The target is a DUF2218 domain-containing protein from Stappiaceae.

Target sequence: MLCETATVPTTSASKYLQQLCKHFAHKVSVQWDAEKGEVDFPYGDCRIDATDTGLTFSCKAEDASNLSQMKEVIEDHLKRFAWREDLKFSWTQMA

Starting antibody Fv, numbered sequentially along each chain: VH: EVQLQQSGAELVRPGSSVKISCKGSGYNFNLLVVNWVKQRPGQGLEWIGQIDMYNGEINYNGKFKGKATLTADKSSSTAYMQLSSLTSEDSAVYFCASSPVGLSDFLRFWGQGTSVTVSS VL: DIVLTQSPASLTVSLGQRATISCRASESLSKDYSDYLHWYQQKPGQPPKLLIYRASNLQSGIPARFSGSGSRTDFTLTINPVEADDVATYYCQQSLSSPWTFGGGTKLEIK

Predicted structure:
Amino acid sequence: MLCETATVPTTSASKYLQQLCKHFAHKVSVQWDAEKGEVDFPYGDCRIDATDTGLTFSCKAEDASNLSQMKEVIEDHLKRFAWREDLKFSWTQMA
Amino acid sequence: EVQLQQSGAELVRPGSSVKISCKGSGYNFNLLVVNWVKQRPGQGLEWIGQIDMYNGEINYNGKFKGKATLTADKSSSTAYMQLSSLTSEDSAVYFCASSPVGLSDFLRFWGQGTSVTVSS
Amino acid sequence: DIVLTQSPASLTVSLGQRATISCRASESLSKDYSDYLHWYQQKPGQPPKLLIYRASNLQSGIPARFSGSGSRTDFTLTINPVEADDVATYYCQQSLSSPWTFGGGTKLEIK
Repeated sequence: MLCETATVPTTSASKYLQQLCKHFAHKVSVQWDAEKGEVDFPYGDCRIDATDTGLTFSCKAEDASNLSQMKEVIEDHLKRFAWREDLKFSWTQMA
Repeated sequence: EVQLQQSGAELVRPGSSVKISCKGSGYNFNLLVVNWVKQRPGQGLEWIGQIDMYNGEINYNGKFKGKATLTADKSSSTAYMQLSSLTSEDSAVYFCASSPVGLSDFLRFWGQGTSVTVSS
Repeated sequence: DIVLTQSPASLTVSLGQRATISCRASESLSKDYSDYLHWYQQKPGQPPKLLIYRASNLQSGIPARFSGSGSRTDFTLTINPVEADDVATYYCQQSLSSPWTFGGGTKLEIK
């Protein structure tokens, strides 16, 4: 299993978390509240955490191709919901 | 890198059927939505339909219901399109085109095309 | 069905000039903060190639001289500056409503 995490600074973290989870729930299994989300993507698993300072995405996938695709899906959707902000993703590989 | 390889050109008679294949490599093909597109000279591009390789959902352009049948074999990473009751109007190049599940509202990866010629 | 009308049908420009191609939709293509209009390039004997997705997003690997703009029903593909490699036919495509539809194409030629 390959793991990566990202932090995304924003003061609207809970809003974006809920928008993302509500959207993904149309297609995949999702559980969420205002502070946490768990998304079962076809590519792998993603946990989302929201605090007053930003979002954290914790992604697990079987291989690099799946992980890369999951990251692209996440970034694509967040950028669309946060169209008034220039959000910055800082991805870090985990052991 | 995703590669879509289509079966070769077909020369067929009116009234017959043809089955075109689209085989994927370089990506988990079962995580793609595969679309089929028809191109005739002078008539541009027409979307025929799509098959979601992950969940099996199929959506057709109503114009092609009864003409085209989309199927898939997950174990061989291959999608198929069968065209039935062929007429000269079916002579065209047919493309498979795909995008990853979750980013499937545009057509990112394209096969090389399969020419079908219906000749009496 | 949503009809996409491209103009012009044919366009001839000089190397280094700007080319502008229009796509007009019979219905708004806007939903959930996005416009579901995409642009493709097709050279003879080749499949189409994605250039721009959702009106203005440049696909990876496509040169920055390609750009897309517009919203709702009126969309534009801009090539600036035009290079020899850009001789092709360009298509817009909508994915808001089934059936997905394409524009009639715009053939770009160089003087």

Nothing was measured in a lab, so every structure and outcome here is a computed prediction.

## Mutant 1

With tryptophan in place of heavy-chain Tyr27 and glutamine in place of light-chain Arg54, the antibody was predicted to bind far more loosely. Tyr27 had packed against and hydrogen-bonded to target Gln69, while Arg54 had formed a salt bridge with target Asp76. Tryptophan lacks the hydroxyl and glutamine the charge, so either could have hurt, but no reliable pose emerged to show how. The starting design remained the running best.

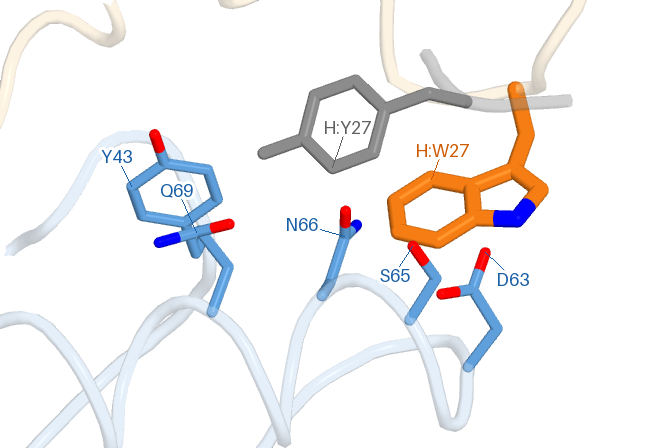
Tryptophan in place of heavy-chain Tyr27, overlaid on the earlier pose near target Asn66 and Gln69, with the old side chain gray, the new orange and target residues blue. Each close-up shows one of several predicted models, with close polar atoms joined by dashes; the text follows the consensus of the predictions, so the two can differ.

## Mutant 2

Serine in place of heavy-chain Leu31 and isoleucine in place of heavy-chain Leu103 sharply diminished predicted affinity. Leu31 had rested on target Pro42 and Tyr43, and Leu103 on the target helix at Glu72, Val73 and Asp76. Serine offers little nonpolar surface and isoleucine branches closer to the backbone. Either may have spoiled the fit, although the new pose was too uncertain to interpret.

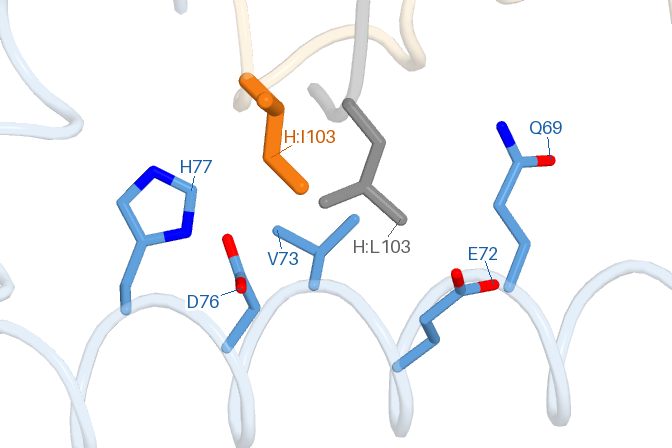
Isoleucine in place of heavy-chain Leu103, with target Glu72, Val73 and Asp76.

## Mutant 3

For isoleucine in place of heavy-chain Val101 and leucine in place of heavy-chain Gly102, modelled binding was stronger than that of the running best. Both sit in CDR-H3. Ile101 kept valine's backbone hydrogen bond to target Tyr43 and added packing on Pro42. Glycine had only grazed target Val73 and His77, whereas Leu102 settled against Lys27, Phe41 and Val73. Together, the larger side chains probably buried nonpolar surface that had gone unused. This mutant became the running best.

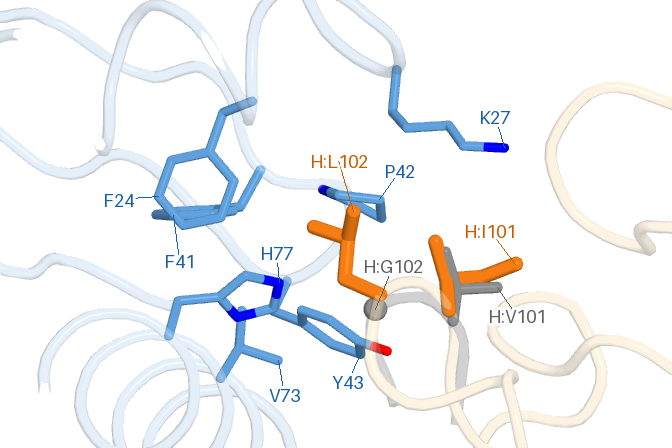
Isoleucine and leucine in place of heavy-chain Val101 and Gly102, with target Lys27, Phe41, Pro42 and Val73.

## Mutant 4

Given serine in place of heavy-chain Tyr54 and arginine in place of heavy-chain Leu103, the antibody was expected to bind much more loosely. Ser54 lost the ring's contact with target Pro42. Arg103 preserved leucine's packing and added salt bridges to target Glu72 and Asp76, while heavy-chain Ile101 gained contact with Tyr43. The lost ring, or the cost of burying a charge beside target Val73, may have outweighed these gains.

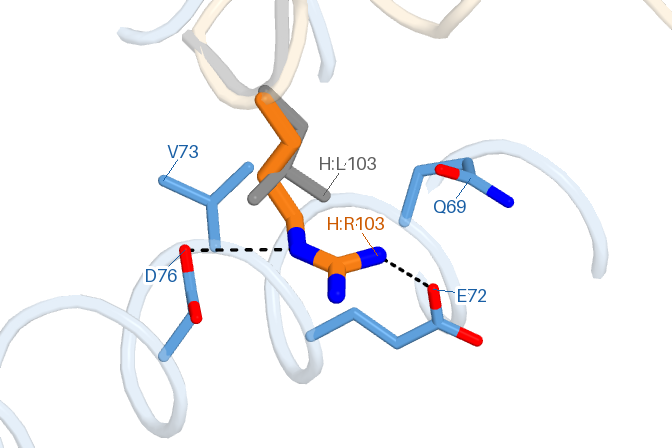
Arginine in place of heavy-chain Leu103, with target Glu72, Val73 and Asp76.

## Mutant 5

Predicted affinity fell steeply with alanine in place of heavy-chain Leu103 and glycine in place of light-chain Tyr36. Where leucine had lain against the target helix, alanine merely brushed Gln69 and Val73. Glycine gave up tyrosine's hydrogen bond to target Arg80. Both substitutions removed contacts, so their shares of the loss could not be separated.

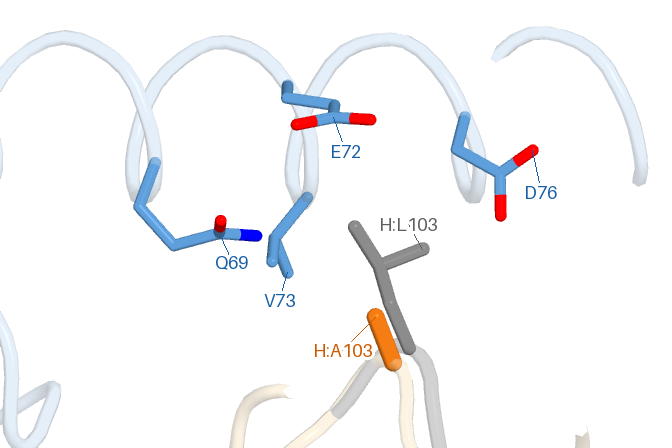
Alanine in place of heavy-chain Leu103, with target Gln69 and Val73.

## Mutant 6

With asparagine in place of heavy-chain Leu32 and aspartate in place of heavy-chain Ser104, computed binding was stronger than that of the running best. Neither position touched the target consistently, before or after, though neighboring heavy-chain Leu31 gained a backbone hydrogen bond to target Tyr43. A shift in loop conformation is plausible, but the contacts left the cause unsettled. Both substitutions were carried into the new running best.

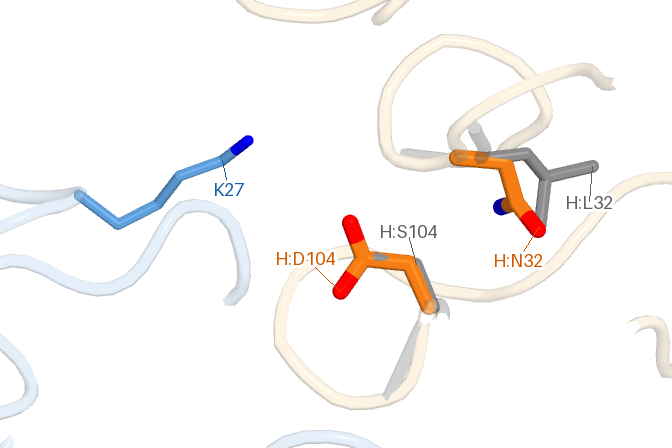
Asparagine and aspartate in place of heavy-chain Leu32 and Ser104, with target Lys27.

## Mutant 7

Leucine in place of heavy-chain Ile101 and lysine in place of heavy-chain Leu102 gave far looser predicted binding. In the running best, Ile101 lay against target Lys27 and Pro42, and Leu102 against Phe24, Lys27, Phe41 and Val73. Lysine would bring a charge into this largely hydrophobic patch, beside another positive residue. That explanation remained tentative, since position 101 also changed and the mutant had no dependable pose.

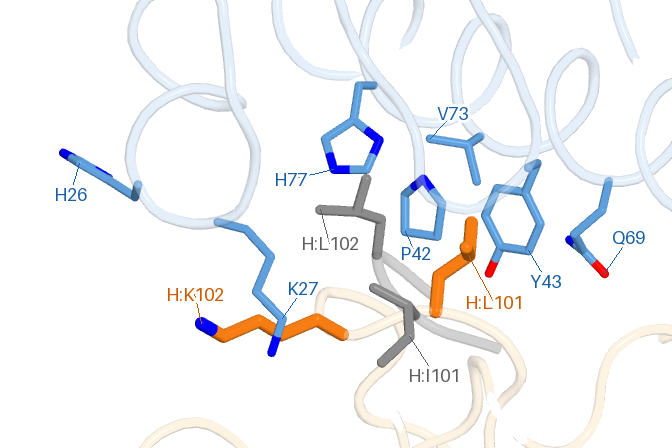
Leucine and lysine in place of heavy-chain Ile101 and Leu102, overlaid on the earlier pose near target Lys27, Pro42 and Val73.

## Mutant 8

Modelled affinity diminished with threonine in place of heavy-chain Asp52 and lysine in place of light-chain Tyr53. Neutral threonine lost aspartate's salt bridge to target Lys27. The framework tyrosine had only skimmed target Asp76, and lysine formed no lasting contact. Heavy-chain Tyr54 also lost its packing on target Pro42, and heavy-chain Arg108 its salt bridge to Glu72, suggesting a wider disturbance.

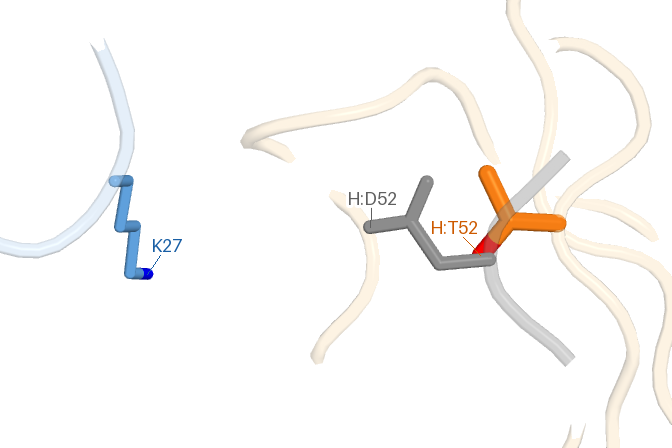
Threonine in place of heavy-chain Asp52, with target Lys27.

## Mutant 9

For glutamate in place of light-chain Ser34 and tryptophan in place of light-chain Tyr36, predicted binding was weaker than that of the running best. Glu34 pressed against target Arg80, which serine had scarcely reached, but formed no salt bridge. Trp36 lost tyrosine's hydrogen bond to the same arginine. As with glycine earlier, the missing hydroxyl may have mattered.

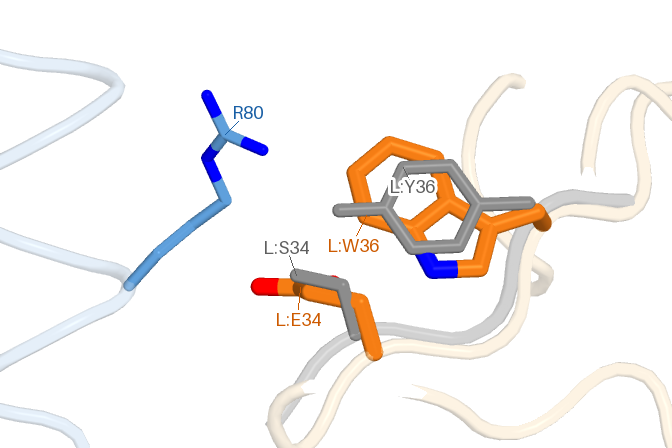
Glutamate and tryptophan in place of light-chain Ser34 and Tyr36, with target Arg80.

## Mutant 10

With leucine in place of heavy-chain Pro100 and methionine in place of heavy-chain Leu102, the antibody was computed to bind far more loosely. Met102 kept leucine's contacts and also reached target Val28 and Pro42. Leu100 largely lost proline's packing on target Gln69, which heavy-chain Tyr27 now contacted. The heavy-chain Leu31 hydrogen bond and Arg108 salt bridge both disappeared. Exchanging rigid proline and branched leucine for more flexible residues may have unsettled CDR-H3.

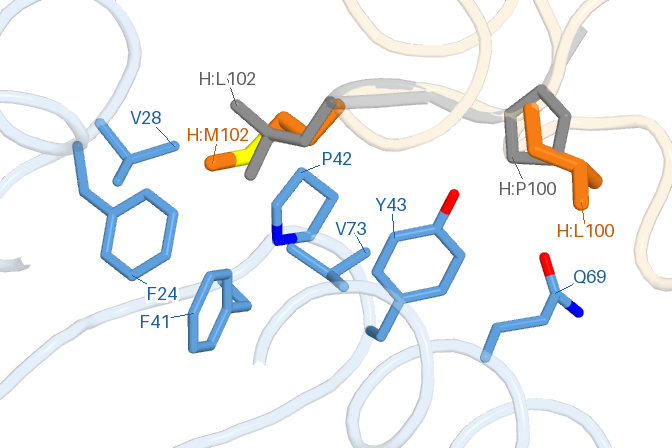
Leucine and methionine in place of heavy-chain Pro100 and Leu102, with target Phe24, Phe41 and Gln69.

## Mutant 11

Predicted affinity was roughly retained with arginine in place of heavy-chain Leu31 and alanine in place of heavy-chain Asn55. Arg31 kept leucine's packing on target Pro42 and Tyr43 and the backbone bond to Tyr43, adding a hydrogen bond to the Pro42 backbone. Its long aliphatic stem apparently stood in for leucine. Ala55 lost only a glancing contact with target Lys27. The running best was unchanged.

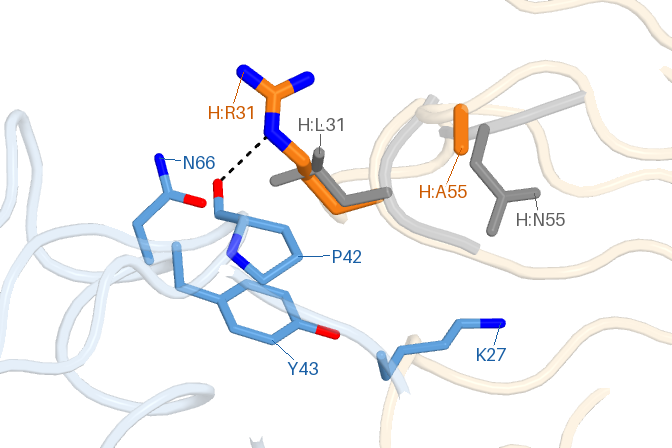
Arginine and alanine in place of heavy-chain Leu31 and Asn55, with target Lys27, Pro42 and Tyr43.

## Mutant 12

With serine in place of heavy-chain Asn28 and threonine in place of light-chain Arg54, expected binding was weaker than that of the running best. Ser28 turned a faint contact with target Asn66 into a hydrogen bond. Thr54 lost arginine's salt bridge to target Asp76 and most of its packing on Arg80, and light-chain Tyr36 lost its hydrogen bond. Heavy-chain Asp105 now paired with target Arg80, and heavy-chain Tyr27 reached Ser65. Arg54's contacts were probably worth more than these gains, despite its nearness to the like-charged Arg80.

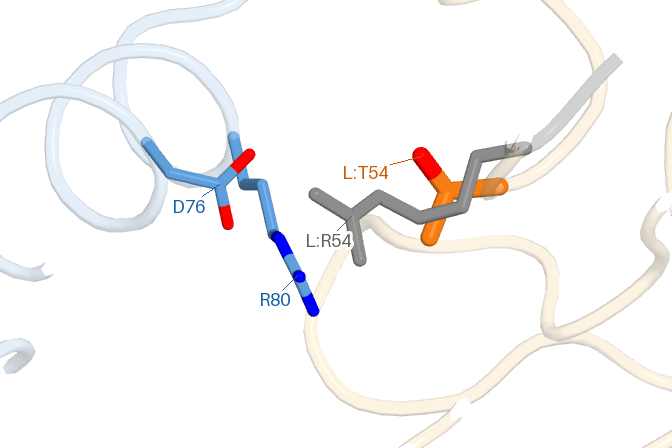
Threonine in place of light-chain Arg54, with target Asp76 and Arg80.

## Mutant 13

Aspartate in place of heavy-chain Asn55 and isoleucine in place of heavy-chain Leu102 greatly loosened predicted binding. Asp55 lost asparagine's light touch on target Lys27 and made no salt bridge. Ile102 still met target Phe24, Phe41 and Val73 but no longer Lys27, while heavy-chain Ile101 gained contact with Tyr43. The patch may be sensitive to side-chain shape, but these small contact changes did not fully explain so large a drop.

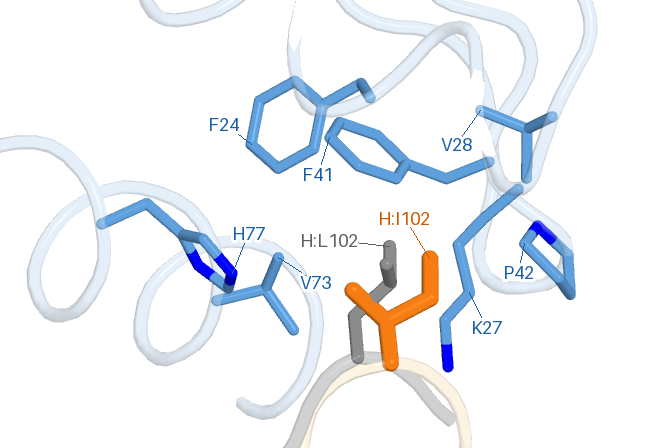
Isoleucine in place of heavy-chain Leu102, with target Phe24, Lys27, Phe41 and Val73.

## Mutant 14

Computed affinity diminished with proline in place of heavy-chain Tyr54 and valine in place of light-chain Tyr33. Pro54, like serine before it, lost contact with target Pro42. Val33 kept tyrosine's contact with target Trp83 and added Arg80, while target Lys27 switched its salt bridge from heavy-chain Asp52 to Asp104. Aromatic rings stack well on proline and tryptophan, so losing either tyrosine could have contributed.

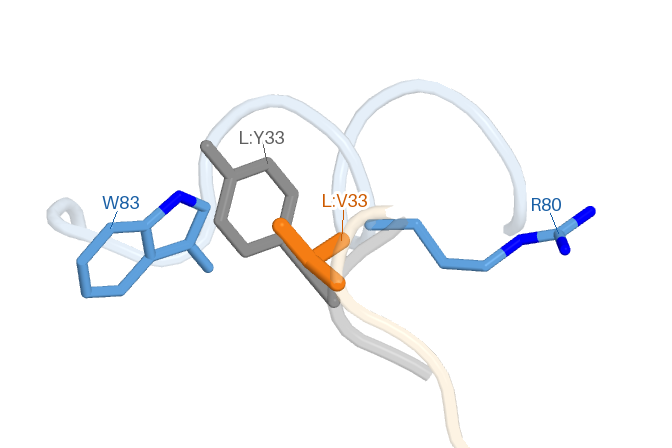
Valine in place of light-chain Tyr33, with target Arg80 and Trp83.

## Mutant 15

For histidine in place of heavy-chain Leu103 and alanine in place of light-chain Tyr53, predicted binding was far weaker than that of the running best. His103 packed only against target Asp76, giving up Glu72 and Val73. Ala53 lost just a marginal contact with Asp76, so the flat, polar histidine was the likelier cause, though it was not tested alone.

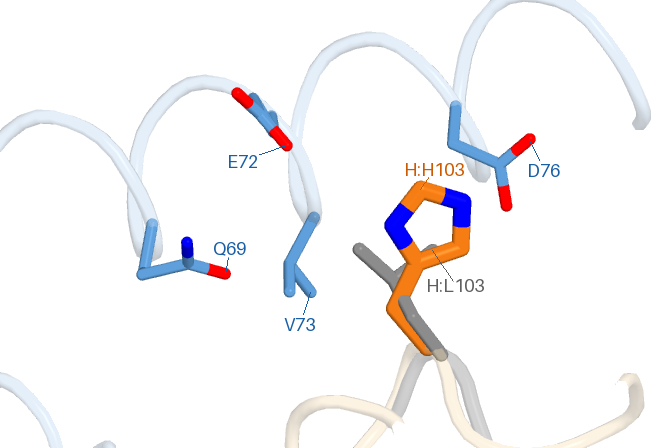
Histidine in place of heavy-chain Leu103, with target Glu72, Val73 and Asp76.

## The overall best

Mutant 6 was the overall best, with a confidently modelled interface and far stronger predicted binding than the start. It carried heavy-chain Asn32, Ile101, Leu102 and Asp104, with the light chain unchanged.

Final sequence: VH: EVQLQQSGAELVRPGSSVKISCKGSGYNFNLNVVNWVKQRPGQGLEWIGQIDMYNGEINYNGKFKGKATLTADKSSSTAYMQLSSLTSEDSAVYFCASSPILLDDFLRFWGQGTSVTVSS VL: DIVLTQSPASLTVSLGQRATISCRASESLSKDYSDYLHWYQQKPGQPPKLLIYRASNLQSGIPARFSGSGSRTDFTLTINPVEADDVATYYCQQSLSSPWTFGGGTKLEIK

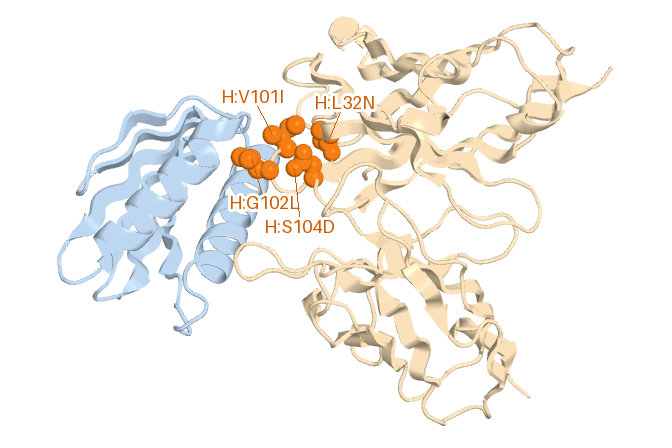
The final complex, with the target pale blue, the antibody pale orange and side chains that differ from the start as orange spheres.

## What this target wants

The predictions favored a hydrophobic CDR-H3 in the heavy chain: Pro100 on target Gln69, Ile101 on Lys27 and Pro42, Leu102 against Phe24, Phe41 and Val73, and Leu103 along Glu72, Val73 and Asp76. Beside the target's Pro42–Tyr43 loop, they favored an aromatic ring at heavy-chain 54 and a long side chain, leucine or arginine, at heavy-chain 31.

Around this core, they favored complementary charges, with heavy-chain Asp52 facing target Lys27, heavy-chain Arg108 facing Glu72 and light-chain Arg54 facing Asp76. Light-chain Tyr36 supplied a hydrogen bond to target Arg80, and light-chain Tyr33 a ring against Trp83.

They argued against removing those tyrosines or salt bridges, and against trading packing for new polar contacts. Every mutant that replaced heavy-chain Leu102 or Leu103 was predicted to bind far worse, even with similar side chains. Because substitutions always came in pairs, these preferences for individual positions remain inferences.